Side-chain changes in a minibinder directed at a flavin reductase

The target is a flavin reductase from Actinomycetes.

Target sequence: MIADQLRDALRHQPQAVAIITAAGADGPVGVTVSSFGSASMRPPLVVAWIGATASAWPVLSTVPLFAVHLLGTGQRELADLFARRGADRFGPGTAWKLDDDGVPHLLDAPVRMRCRTEQRVVVGDHVALVGAPVEIQAAEEMPPLVRHQGRWTSVA

Starting binder sequence: LVEEIKRILAHFDAKSARIWLRNAKKGGWDAREILQAIEELYEEAESPEDKERFAEFLKLHKEVFPGQ

Predicted structure:
């Protein structure tokens, strides 16, 4: 009852969309998250909320480093790819490479951050993955991809 | 620490636990702290299904961290 009311109410809030990637023992992993933001400026920290059942979580729960990607409005297919269970996320159709520390990066993302894992906090059916950005790369301006009312959209 | 490992593993099925253990080994996590966490989950489990699930995690730990 109250959970349904919460879900309906939250559809009124646009949500920042990011893709989190990391190196697994069996290759790169990644997942789209719709709850990403700044956690602190002193020190600089970011937080992503990851569903506890996400297929990438068993890997993300172990890694010392991960990458964050903020997407532009034209990248809804990339966001869907990393949200859909069983998708070939790092196949030939995805432009990606490992950075100098072995962390996979999605090359088409306008903002990319290499983060050191600082904290993981289990809260109900989600986990707060807290990271300290250690390198940030940002391209020229692109309207951001946003999740709003169950749809991919942008800010005008 | 052991409590963090317990919280992570508490909700995994065997497939997820195997993936986690392999990645924890590669990441240099302490095999003995992991074992302690799984043993505590097993001892604390109240349902037969959870007991069986965490018993399987003990077996998986031995496969991933052999010779200990």
């Amino acid at each position: 009852m109250i959970a349904d009311q919460l879900r309906d109410a939250l559809r009124h809030q646009p949500q920042a969309v990011a893709i989190i990637t990391a190196a697994g023992a069996d290759g790169p992993v990644g997942v789209t998250v719709s709850s990403f933001g700044s956690a602190s400026m002193r020190p600089p920290l970011v937080v992503a909320w990851i569903g506890a059942t996400a297929s990438a979580w068993p890997v993300l729960s172990t890694v010392p480093l991960f990458a964050v990607h903020l997407l532009g409005t034209g990248q809804r297919e990339l966001a869907d790819l990393f949200a859909r269970r069983g998708a070939d996320r790092f196949g030939p159709g995805t432009a990606w490479k490992l950075d100098d520390d072995g962390v996979p990066h999605l090359l088409d993302a306008p903002v990319r951050m290499r983060c050191r894992t600082e904290q993981r906090v289990v809260v109900g059916d989600h986990v707060a993955l807290v990271g300290a950005p250690v390198e940030i790369q940002a391209a020229e301006e692109m309207p951001p991809l946003v999740r709003h009312q169950g749809r991919w959209t942008s800010v005008a | 620490l052991v409590e963090e490992i317990k919280r992570i593993l508490a909700h995994f099925d065997a497939k997820s636990a195997r993936i986690w253990l392999r990645n924890a080994k590669k990441g240099g996590w302490d095999a003995r702290e992991i074992l302690q966490a799984i043993e505590e989950l097993y001892e604390e489990a109240e349902s037969p299904e959870d007991k069986e699930r965490f018993a399987e995690f003990l077996k998986l730990h031995k496969e991933v961290f052999p010779g200990q």

Every structure and every effect on binding described here is a computational prediction, and none is measured.

1. The first design makes the changes W20T/N23L in the binder's second helix. W20 rests on target P58 and T62 and hydrogen bonds to S61, while binder N23 lies against target V59 and T62 and hydrogen bonds to the backbone of A25. After these changes, the binder is predicted to hold the target more loosely than the starting design does. No reliable placement emerges. Losing either the large ring or the amide could be responsible, and the starting sequence remains the best design so far.

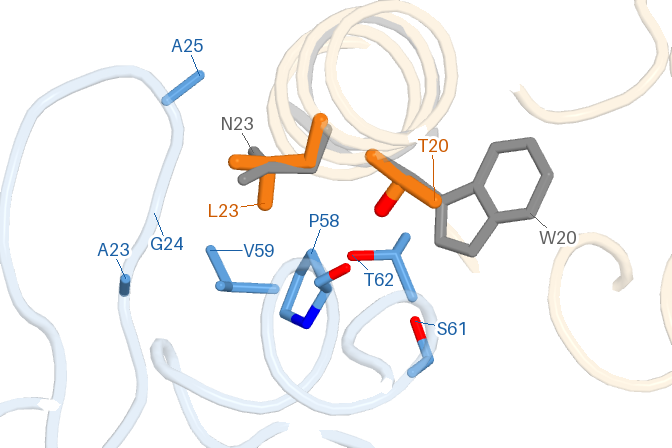
W20T/N23L laid onto the earlier pose near target A25, P58, S61 and T62, with old side chains gray, new ones orange and target residues blue. Here and below, any dashes link polar atoms that lie close in one sampled model; the description keeps to bonds found in a majority of the models.

2. W20F replaces the same tryptophan, which spans target P58, S61 and T62, with a smaller aromatic residue. Next to the starting design, this variant is expected to bind worse, and it is set aside. Its position on the target is uncertain. Phenylalanine lacks the indole NH, and this particular sequence may have too little support elsewhere to give up the bond to target S61.

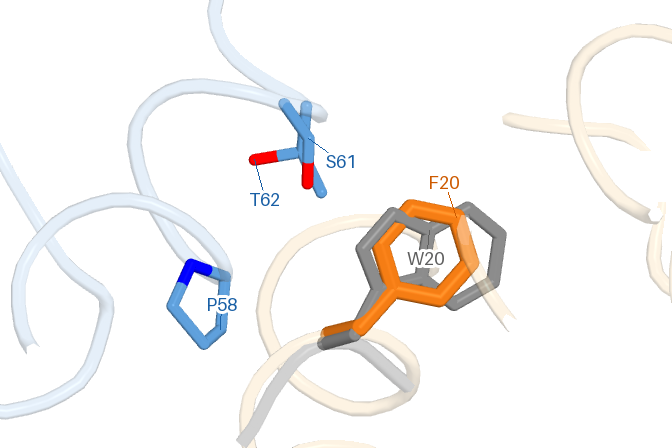
W20F overlaid on the earlier pose, beside target P58, S61 and T62.

3. R7Y alters an arginine in the binder's first helix that only grazes target V122. Predicted binding worsens, so the arginine stays. The variant has no dependable modelled complex, and so slight an original contact does not explain the loss.

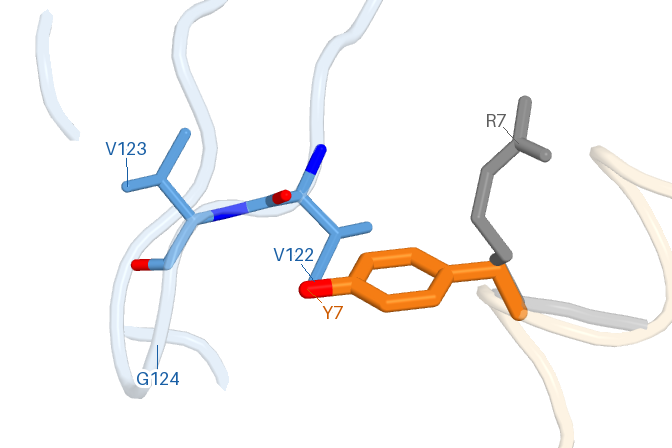
R7Y superimposed on the earlier pose, near target V122, V123 and G124.

4. F12W/N23D enlarges a binder loop residue that sits on target W57 and P58, and puts an acid in place of the asparagine bonded to the backbone of target A25. Carrying both changes, the binder forms a weaker computed interaction than the starting design, and neither is kept. The new contacts cannot be assigned. Tryptophan may fit the loop site poorly, or aspartate may suffer from having no side-chain hydrogen bond donor.

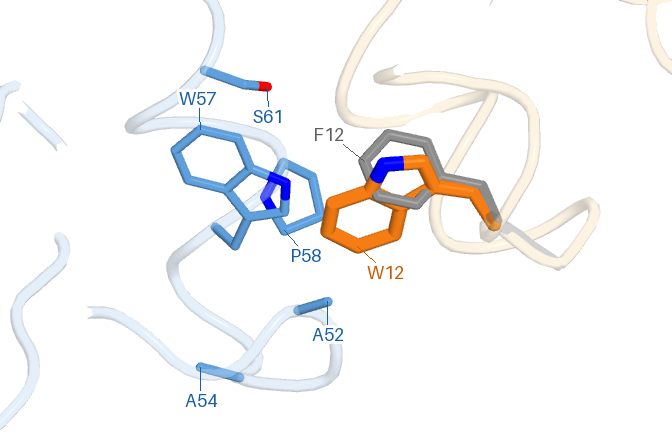
F12W placed on the earlier pose, with target W57, P58 and S61.

5. W29Y changes a tryptophan in the loop after the binder's second helix, where it leans on target T62 and hydrogen bonds to that residue's backbone. With this change, the binder is expected to bind less strongly, and the starting design stands. The modelled arrangement is unreliable, but tyrosine presents its donor at a different distance and angle, so it plausibly cannot reproduce the packing and the bond together.

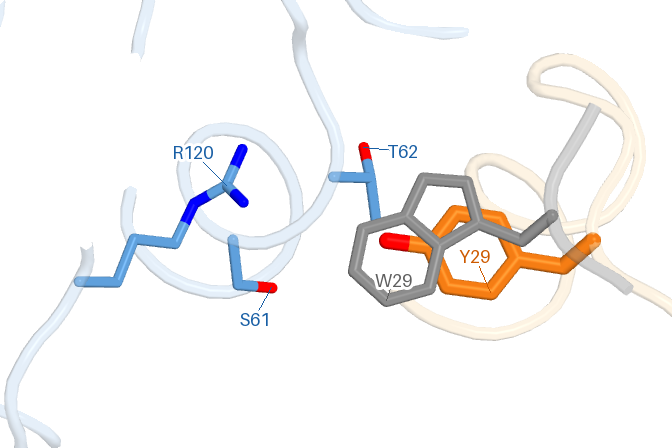
W29Y with target S61, T62 and R120.

6. S16V/A24N alters residues of the binder's second helix that lightly brush target P58 and T62, respectively. After these changes, the modelled hold on the target is looser than that of the starting design, and both are dropped. No clear binding position is found, and the original contacts offer little explanation. Valine and asparagine are both rather poor helix formers, which may contribute.

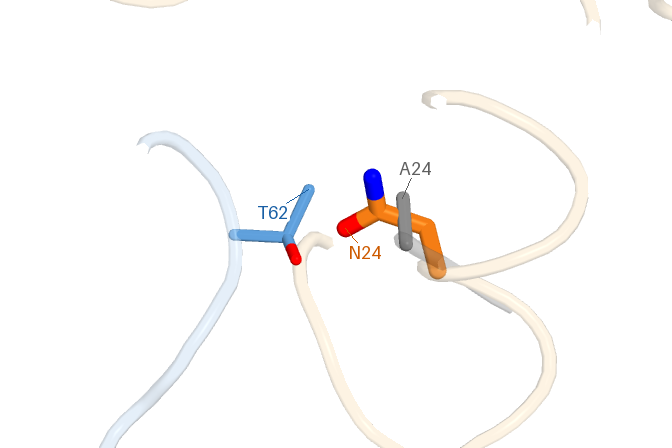
A24N laid onto the earlier pose, next to target T62.

7. In I8L/S16K, the binder's first helix exchanges the isoleucine lying against target S61 for its isomer, and the serine at the edge of target P58 becomes lysine. Compared with the starting design, the variant is predicted to bind worse and is not retained. Its contacts remain unresolved. Leucine's different branching might loosen the packing, or the long, charged lysine might be hard to accommodate near the proline.

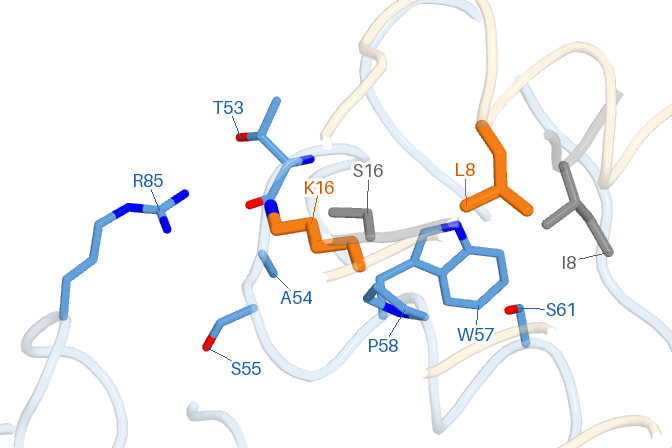
I8L/S16K overlaid on the earlier pose, among target residues including W57, P58, S61 and R85.

8. K26R/G27Y changes the end of the binder's second helix, where K26 touches target A25 and binder G27 makes no lasting contact. Predicted binding improves greatly, and this becomes the best design so far. Binder R26 lies along target G24 and A25, while binder Y27 covers target T62, V63 and P64 and hydrogen bonds to the backbone of A23. The tyrosine appears to link two target loops, offering its ring to one and its hydroxyl to the other, although this design cannot divide the credit between the changes. Both are carried forward.

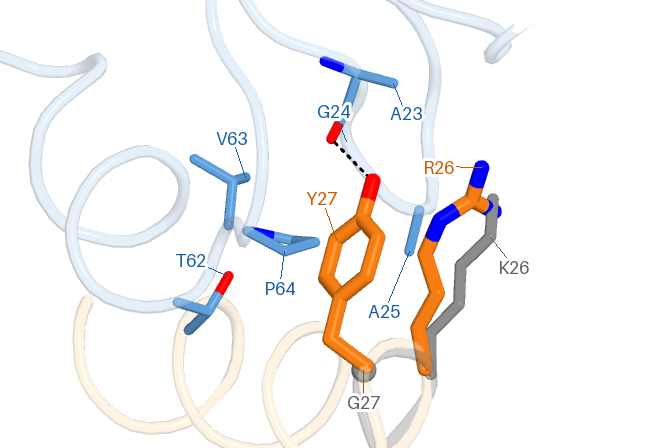
K26R/G27Y with target A23, G24, A25, T62, V63 and P64.

9. F12L puts an aliphatic side chain in place of the binder ring that meets target W57 and P58. Carrying it, the binder forms a far weaker predicted interaction than the best design so far, so F12 stays. The variant cannot be placed with confidence. Aromatic faces pair well with tryptophan and proline, and the result suggests that hydrophobicity alone is insufficient here.

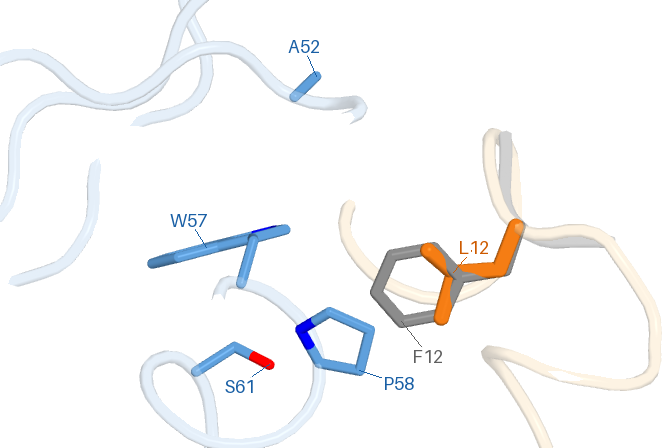
F12L superimposed on the earlier pose, beside target W57 and P58.

10. Y27V shortens the binder residue that reaches the backbone of target A23 and lies across T62, V63 and P64. If the binder is changed in this way, it is expected to bind much less strongly, and the tyrosine is kept. No trustworthy complex results. Valine has neither the reach nor the hydroxyl, and since binder R26 is still present, the tyrosine probably supplies much of the benefit of K26R/G27Y.

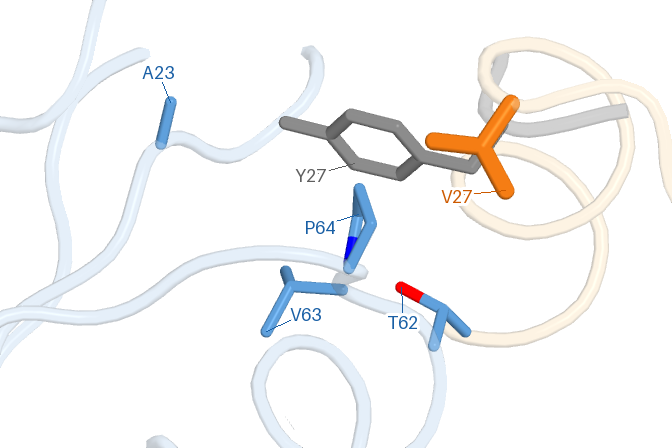
Y27V placed on the earlier pose, with target A23, T62, V63 and P64.

11. W20Y substitutes a phenol for the binder indole that contacts target P58 and T62 and bonds to S61. After this change, the binder is predicted to hold on far more loosely than the best design so far, which stands. The binding geometry is unsettled. One possibility is that the hydroxyl at the ring's tip ends up crowded or without a partner, as it cannot simply occupy the place of the indole NH.

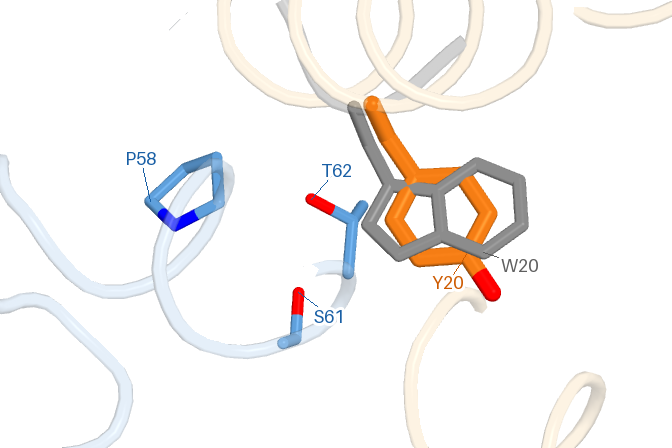
W20Y laid onto the earlier pose, near target P58, S61 and T62.

12. E4Q/N23A neutralizes the binder glutamate that forms a salt bridge with target R120, and trims the asparagine that engages target A25, V59 and T62. Next to the best design so far, the variant is computed to bind far worse and is discarded. No firm placement is obtained. Glutamine cannot preserve the charge pair, nor alanine the side-chain hydrogen bond, and either loss could account for the result.

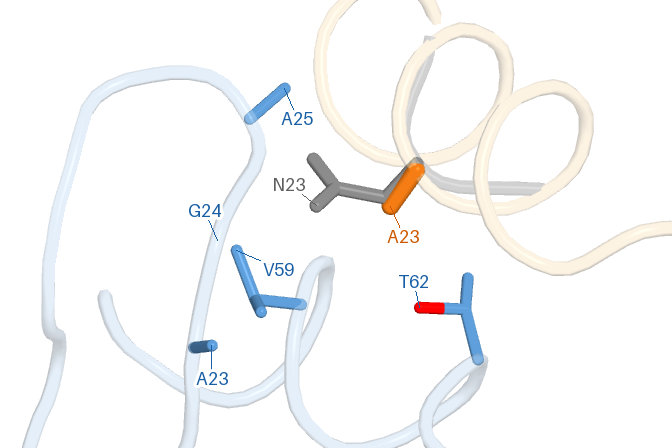
N23A overlaid on the earlier pose, with target A25, V59 and T62.

13. N23Q adds a methylene to the binder side chain that nestles against target V59 and T62 and bonds to the backbone of A25. Modelled binding worsens sharply, and N23 is retained. The glutamine's contacts are uncertain. Because the amide is conserved, the likely issue is length: a backbone partner has little freedom to move, and asparagine seems to meet it at a suitable distance.

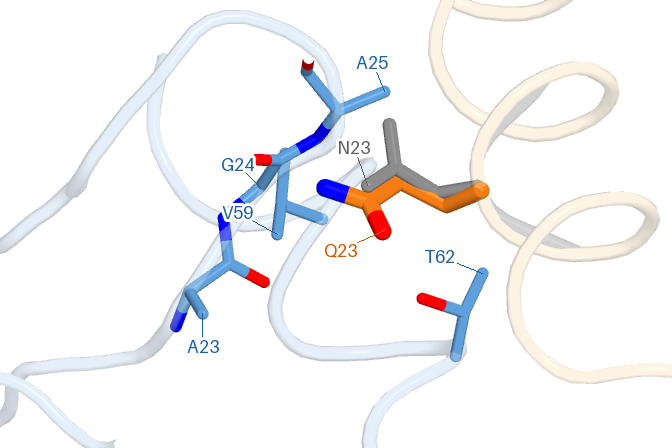
N23Q superimposed on the earlier pose, beside target A25, V59 and T62.

14. F12N/R22G replaces both the binder ring on target W57 and P58 and the second-helix arginine that pairs with target D26. With these changes, the predicted interaction is far weaker than that of the best design so far, and neither is adopted. Neither new residue stays in contact with the target. The lost packing and salt bridge may both matter, and glycine may also destabilize the helix.

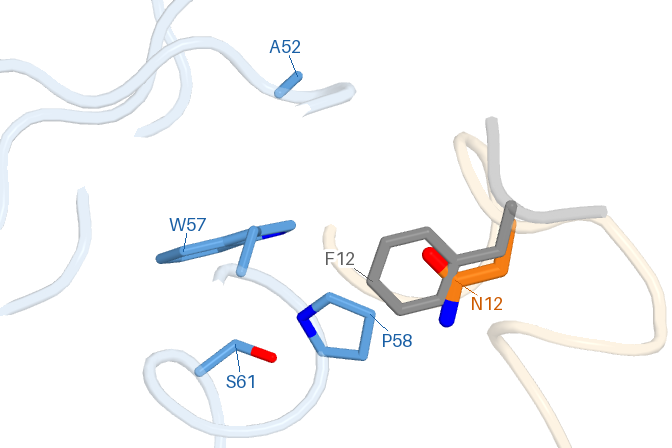
F12N from the F12N/R22G design, with target A52, W57, P58 and S61.

15. F12N alone removes the ring from target W57 and P58 while leaving binder R22 in place. So changed, the binder is expected to bind less strongly than the best design so far, and the change is rejected. Binder N12 again finds no persistent contact, presumably being too short and polar for this patch. The milder loss than with F12N/R22G suggests that R22 contributes through its charge, its support of the helix, or both.

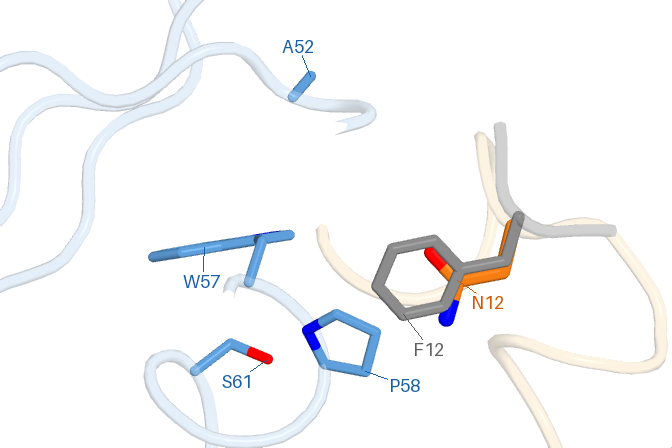
F12N alone, with target A52, W57, P58 and S61.

16. I19F introduces a ring in the binder's second helix where isoleucine rests on target P58. After this change, the computed hold is much looser than that of the best design so far, so I19 stays. Binder F19 touches target P58 and V59, but binder N23 loses its contact with V59, and binder R26 no longer meets target G24. The bulkier side chain seems to gain its contact by displacing its neighbours.

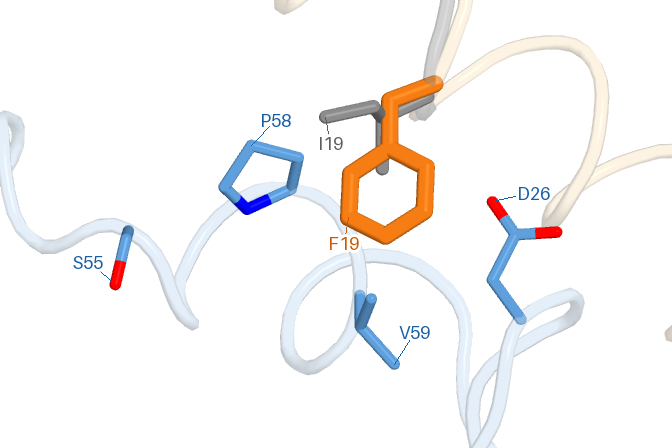
I19F with target D26, S55, P58 and V59.

17. W20F is now made alongside binder R26 and Y27, again replacing the indole that lies on target P58 and T62 and bonds to S61. Next to the best design so far, this variant is predicted to bind better, and it is kept. Binder F20 touches only target T62, so its own contacts do not explain the gain. With Y27 anchoring the helix, a smaller ring may let the binder settle closer, consistent with binder S16 resting on target P58 and binder N23 also reaching target G24. The same change is unfavorable in the starting sequence, so its predicted effect depends on its neighbours.

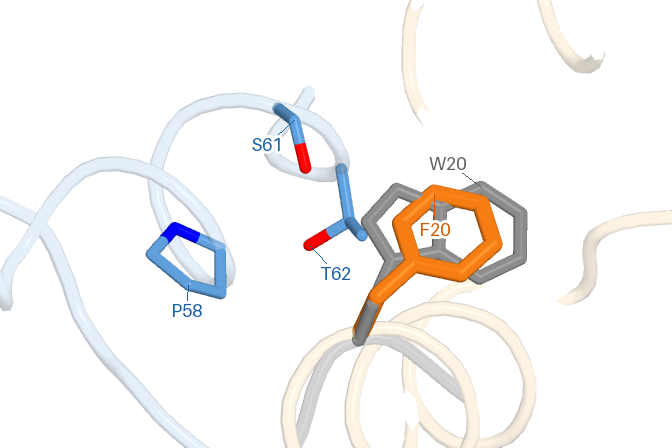
W20F with target P58, S61 and T62.

The best design overall carries W20F/K26R/G27Y. Its interface is modelled with confidence, and it is predicted to bind far better than the starting design.

Final binder sequence: LVEEIKRILAHFDAKSARIFLRNAKRYGWDAREILQAIEELYEEAESPEDKERFAEFLKLHKEVFPGQ

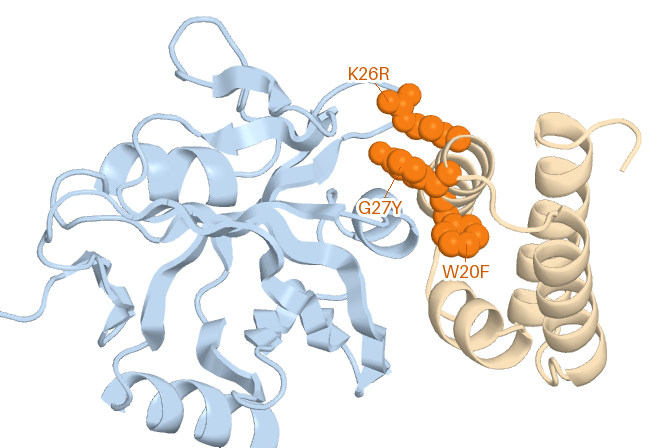
The whole final complex, with the target pale blue, the binder pale orange and the side chains that differ from the start as orange spheres.

The predictions favor a binder that covers the target surface from W57 to P64 while hydrogen bonding to the backbone of the loop around target A23 and A25. The best-supported binder residues are F12, a phenyl ring against target W57 and P58; N23, a short amide bonded to target A25; and Y27, which bridges target A23 and T62 to P64. With binder R26 and Y27 present, position 20 favors phenylalanine over tryptophan, whereas without them tryptophan does better. Binder W29 and I19 are each preferred to the single alternative tried. The salt bridges from binder E4 to target R120 and from binder R22 to target D26 persist, as does packing by binder I8 and R26, although none of these residues is varied alone.

The predictions disfavor leucine or asparagine at binder position 12, a bulky ring at 19, tyrosine at 7, 20 or 29, a longer amide at 23 and valine at 27. Even chemically similar side chains can differ greatly in predicted binding to this target, so each is best judged by its length, its shape and the residues around it.